The target was an invasion associated locus B family protein from Azospirillum. Its binding site was a largely hydrophobic surface of strands, bordered by loops and polar side chains.

Target sequence: MTAMRKAIITGALAALPLLMSGAPAIAVEPGKTFGDWQTECETPPDGKPRCFLSQTRVMENKEAKQATRILKASLGYFAPDGKGVMVVILPLGVDLRAGAALTIDDGKPLPLTYQQCIQDGCLANAPMDEATLTALRRSKGAQIAVRPYGGTQAVAFPISTKGITDGLAALKP

Starting 64-residue minibinder: MSEKTKEFKRMAIELYQKSRNPAAMELAFEIFGEVLPAENEEEIEEVVDKNIEELEEMYRKYVQ

The binder's first helix lay against target residues Met59, Gln66 and Thr68, and its second ran from the target's Pro148 toward Phe157 and Pro158. All structures were computed, and every outcome came from a prediction of the interface, not a measurement.

Round 1 tested E14W+F32Q. Binder Glu14 had hydrogen-bonded to target Gln66, while Phe32 rested on the target's Met59, Thr68 and Ile70. Computed binding went down sharply, and no reliable bound arrangement emerged. Placing polar glutamine on a hydrophobic patch may have been costly, but the two mutations were not separated.

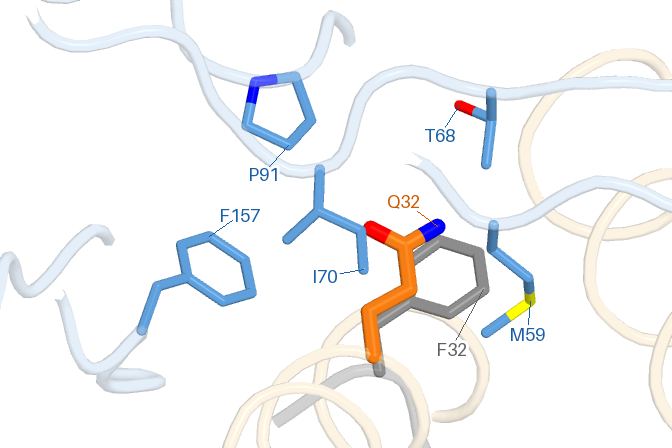
F32Q near target Met59, Thr68 and Ile70, with the old side chain gray, the new one orange and target residues blue. Each close-up shows one of several predicted models, with close polar atoms joined by dashes; the text follows the consensus of the predictions, so the two can differ.

Round 2 introduced G33A in the second helix, where glycine had only grazed target Val155, Ala156 and Phe157. The calculation favored it, and it was carried forward. The new methyl group packed against Phe157, probably filling a small gap while also steadying the helix.

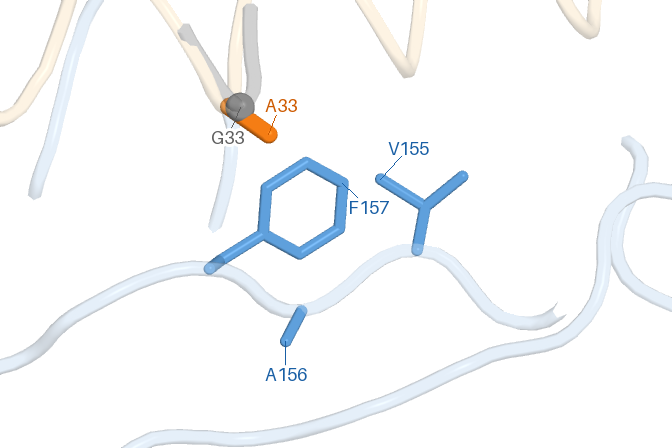
G33A beside target Val155, Ala156 and Phe157.

In round 3, P22L replaced a second-helix proline that lightly brushed target Tyr149 and Gly150. The predicted effect was negative, so proline stayed. Leucine made fuller contact with Tyr149, which left the decline unexplained.

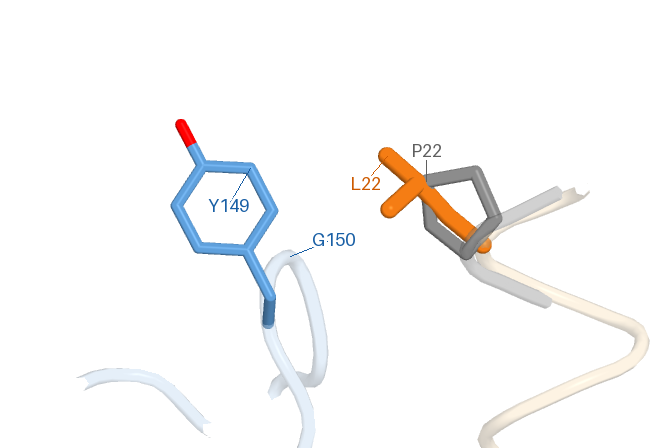
P22L beside target Tyr149 and Gly150.

Round 4 tried A33I at the alanine resting on target Phe157. A large predicted loss followed. Isoleucine reached both Val155 and Phe157, but binder Leu36 lost target Phe157 and binder Pro37 lost target Pro158. The branched side chain probably wedged the end of the helix away.

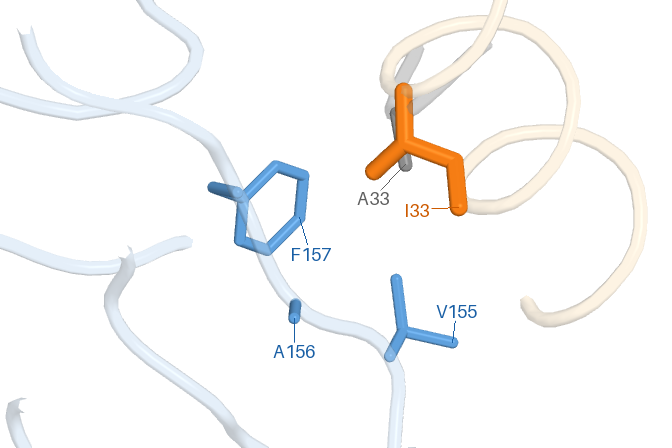
A33I facing target Val155, Ala156 and Phe157.

Round 5 combined E3L+F32L. Binder Glu3 had no lasting contact, whereas Phe32 covered target Met59, Thr68 and Ile70. The pair was strongly disfavored by the calculation. Leu3 remained unengaged, and Leu32 no longer reached Thr68. Despite new contacts elsewhere, binder Ile13 and Glu14 both lost target Gln66, suggesting that the first helix had shifted.

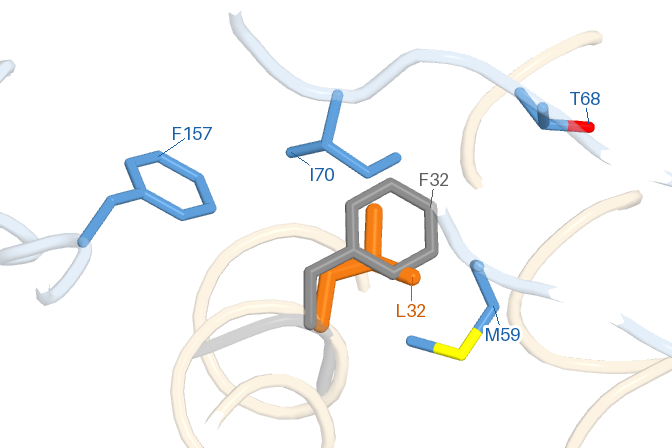
F32L among target Met59, Thr68, Ile70 and Phe157.

Round 6 made M25I+E30I at the interface margin, where Met25 had skimmed target Leu92 and Gly93, and Glu30 target Val155. Computed binding went up, and both mutations joined G33A in the best design so far. Ile25 had no steady partner and Ile30 only grazed target Gln153 and Val155, but binder Glu26 gained a hydrogen bond to the Gln153 backbone. The benefit may have been indirect and could not be assigned to either mutation.

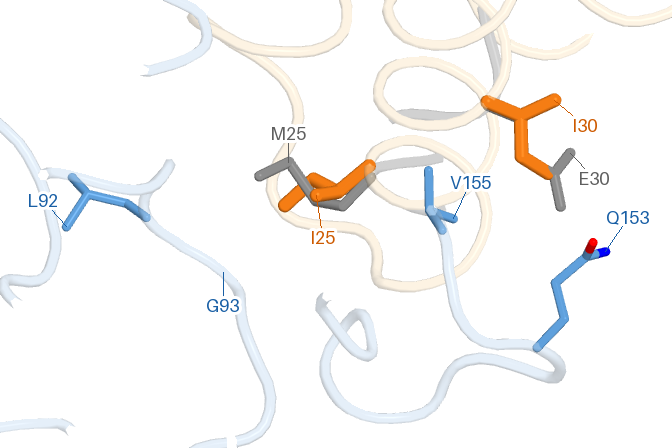
M25I+E30I with target Leu92, Gly93, Gln153 and Val155.

In round 7, K9I changed a first-helix lysine lying against target Met59. The predicted effect was neutral, and lysine was retained. Isoleucine kept that contact amid minor rearrangements, suggesting that either side chain supplied enough hydrocarbon surface.

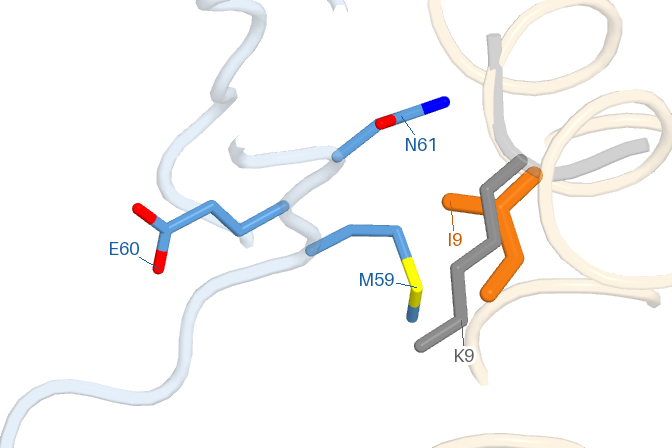
K9I near target Met59, Glu60 and Asn61.

Round 8 tested I30M+F32M, altering the light contact of Ile30 with target Gln153 and Val155 and the packing of Phe32 on target Met59, Thr68 and Ile70. The result was a predicted loss. Met30 behaved much like isoleucine, but Met32 missed Thr68, and binder Lys9 lost Met59. A flexible chain may have filled this patch less well than a flat ring.

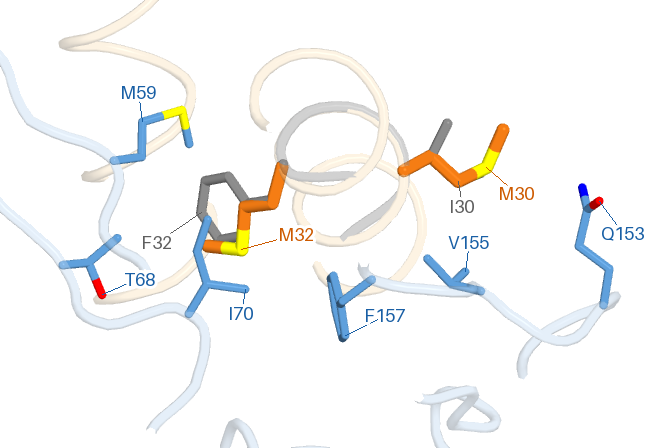
I30M+F32M with target Met59, Thr68, Ile70, Gln153 and Val155.

Round 9 paired K6A+E26M. Lys6 had formed a salt bridge with target Glu63, while Glu26 nestled against the target's Pro148 loop and hydrogen-bonded to Thr152 and Gln153. Computed binding fell steeply. Ala6 kept a backbone hydrogen bond to target Asn61 but lacked the salt bridge, and Met26 touched the loop without hydrogen bonds. Removing polar anchors from both helices was the likely cause.

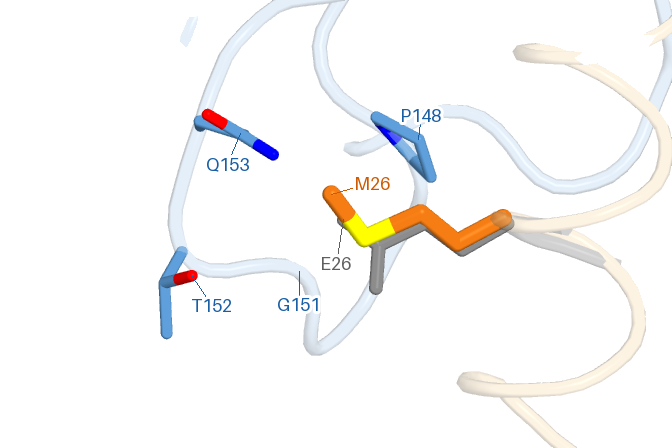
E26M against target Pro148, Gly151, Thr152 and Gln153.

Round 10 introduced A33F where alanine met target Phe157. The predicted effect was strongly negative. The ring lay on target Val155 and Ala156 instead, and binder Pro37 again lost target Pro158. As with isoleucine, the space appeared too tight for much more than a methyl group.

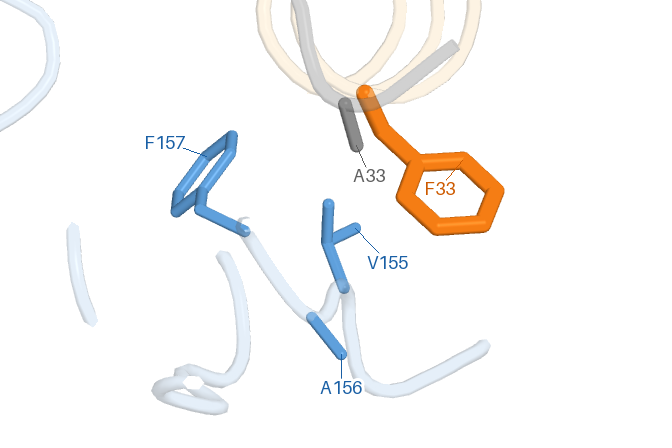
A33F facing target Val155, Ala156 and Phe157.

In round 11, Q17R+F32M replaced a glutamine hydrogen-bonded to the target's Ala67 backbone and the ring covering target Met59, Thr68 and Ile70. The calculation disfavored the pair. Arg17 preserved the hydrogen bond, but Met32 held only Ile70, and binder Tyr16 lost Thr68. Poorer packing around position 32 was plausible, although a cost from arginine could not be excluded.

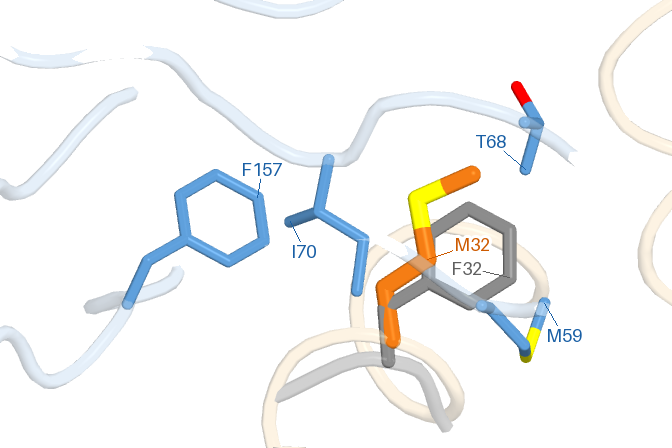
F32M among target Met59, Thr68, Ile70 and Phe157.

Round 12 made T5A at a first-helix position with no persistent target contact. Computed binding was essentially unchanged, and the mutation was not kept. Alanine also stayed clear of the target, consistent with a position outside the interface.

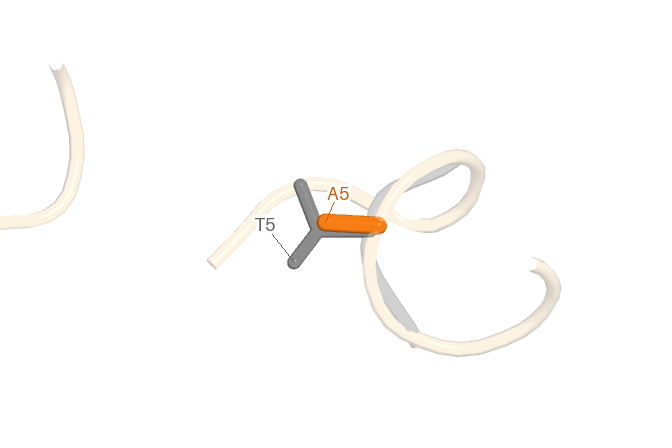
T5A, with no target residue close enough to be drawn.

Round 13 tried K6H at the lysine that paired with target Glu63 and bonded through its backbone to target Asn61. There was no clear predicted gain or loss, so lysine remained. Histidine kept the backbone bond and both packed against and hydrogen-bonded to the two partners, apparently compensating for the salt bridge.

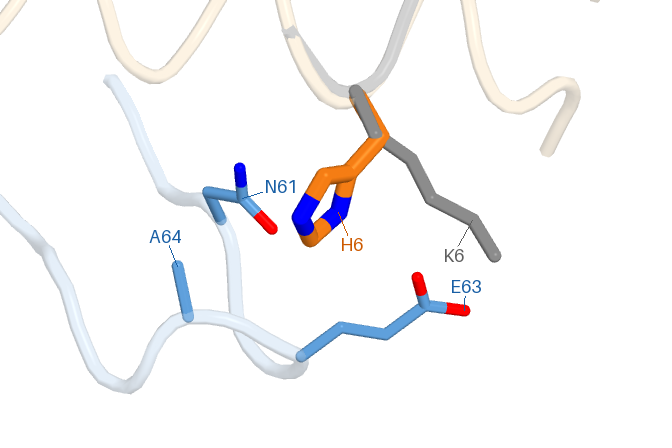
K6H near target Asn61, Glu63 and Ala64.

In round 14, L36I altered the end of the second helix, where leucine contacted target Arg57, Ile70, Phe157 and Pro158. Computed binding held about level, and leucine was retained. Isoleucine kept those partners but lost a backbone hydrogen bond to Arg57. The preserved packing, perhaps helped by new contacts elsewhere, seemed sufficient.

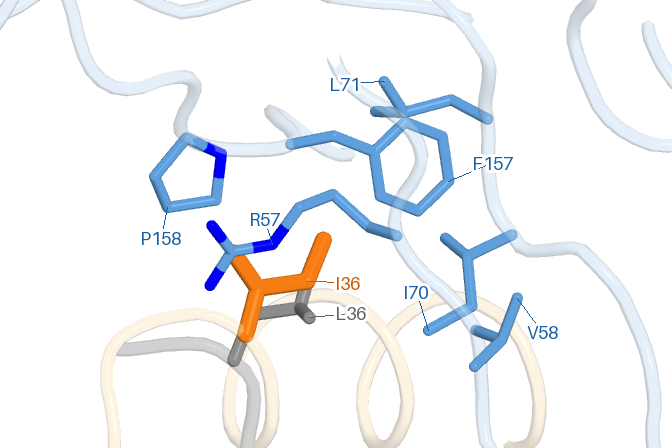
L36I among target Arg57, Ile70, Phe157 and Pro158.

Round 15 tested E26A alone. The glutamate had lain against target Pro148, Gly151 and Thr152, hydrogen-bonding to the Thr152 side chain and the backbones of Thr152 and Gln153. Computed binding went down. Alanine retained only Pro148. Together with the methionine variant, this suggested that the loop's hydrogen-bond donors needed an acceptor long enough to reach them.

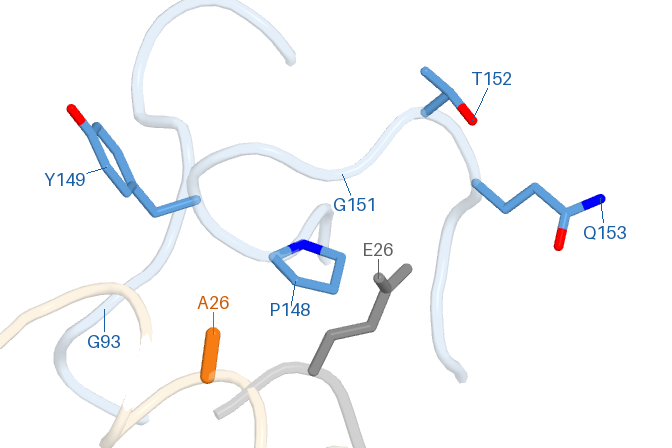
E26A against target Pro148, Gly151, Thr152 and Gln153.

Round 16 combined Y16F+F29H. Binder Tyr16 had touched target Thr68 and Pro91 and hydrogen-bonded to the Leu92 backbone, while Phe29 sat among target Pro91, Val94, Val146, Pro148, Val155 and Phe157. A predicted loss resulted. Phe16 kept its packing without the hydrogen bond, and His29 bonded to the Leu92 backbone but lost Val94 and Val146. Either the missing hydroxyl or the smaller, more polar ring could have been responsible.

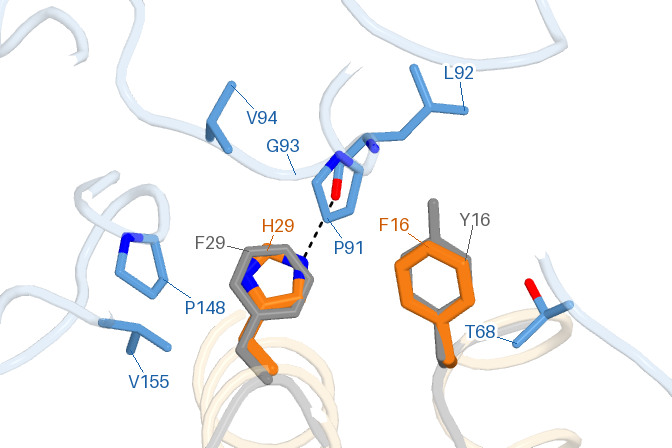
Y16F+F29H with target Thr68, Pro91, Leu92, Val94 and Pro148.

Round 17 introduced F29Y into the same hydrophobic pocket, between target Pro91 and Phe157. It was disfavored by the calculation. Tyrosine kept every packing partner and added hydrogen bonds to the target backbone at Leu92 and Val94, so the contacts alone did not explain the outcome. Burying the hydroxyl may have cost more than those bonds returned.

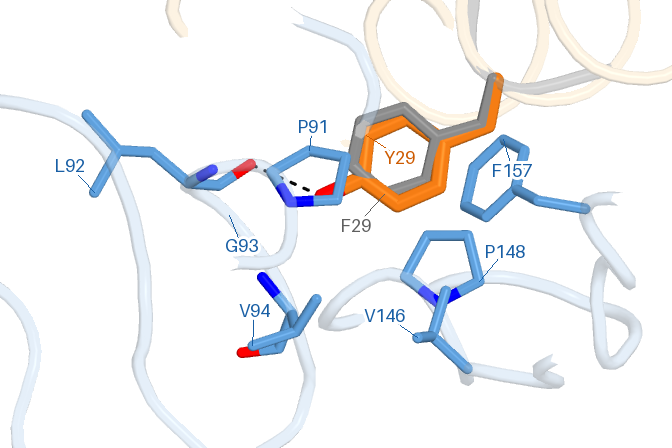
F29Y among target Pro91, Leu92, Val94, Val146, Pro148 and Phe157.

The best design overall carried M25I+E30I+G33A and showed a large predicted gain over the start, with a confidently modelled interface.

Final sequence: MSEKTKEFKRMAIELYQKSRNPAAIELAFIIFAEVLPAENEEEIEEVVDKNIEELEEMYRKYVQ

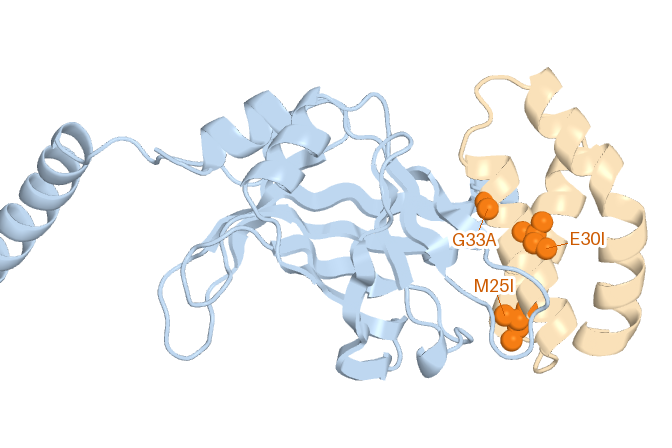
The final complex, with the target pale blue, the binder pale orange and the side chains of M25I+E30I+G33A as orange spheres.

The predictions favored a hydrophobic second helix, with Phe29 in the target's Pro91, Val94 and Val146 pocket, Ala33 against target Phe157, and leucine or isoleucine at 36 beside target Ile70 and Pro158. Phenylalanine also appeared preferred at 32, over target Met59, Thr68 and Ile70, although it was never mutated alone. Isoleucines at 25 and 30 were favored as a pair.

Around this core, the favored designs kept polar anchors: Glu26 at the target's Thr152 loop, lysine or histidine at 6 by target Glu63, and Tyr16 at the target's Leu92 backbone. The predictions argued against bulk at 33, leucine at 22, polar rings at 29 and loss of the hydrogen-bond acceptor at 26. Side chains that fitted the available space fared better than those that merely added contacts.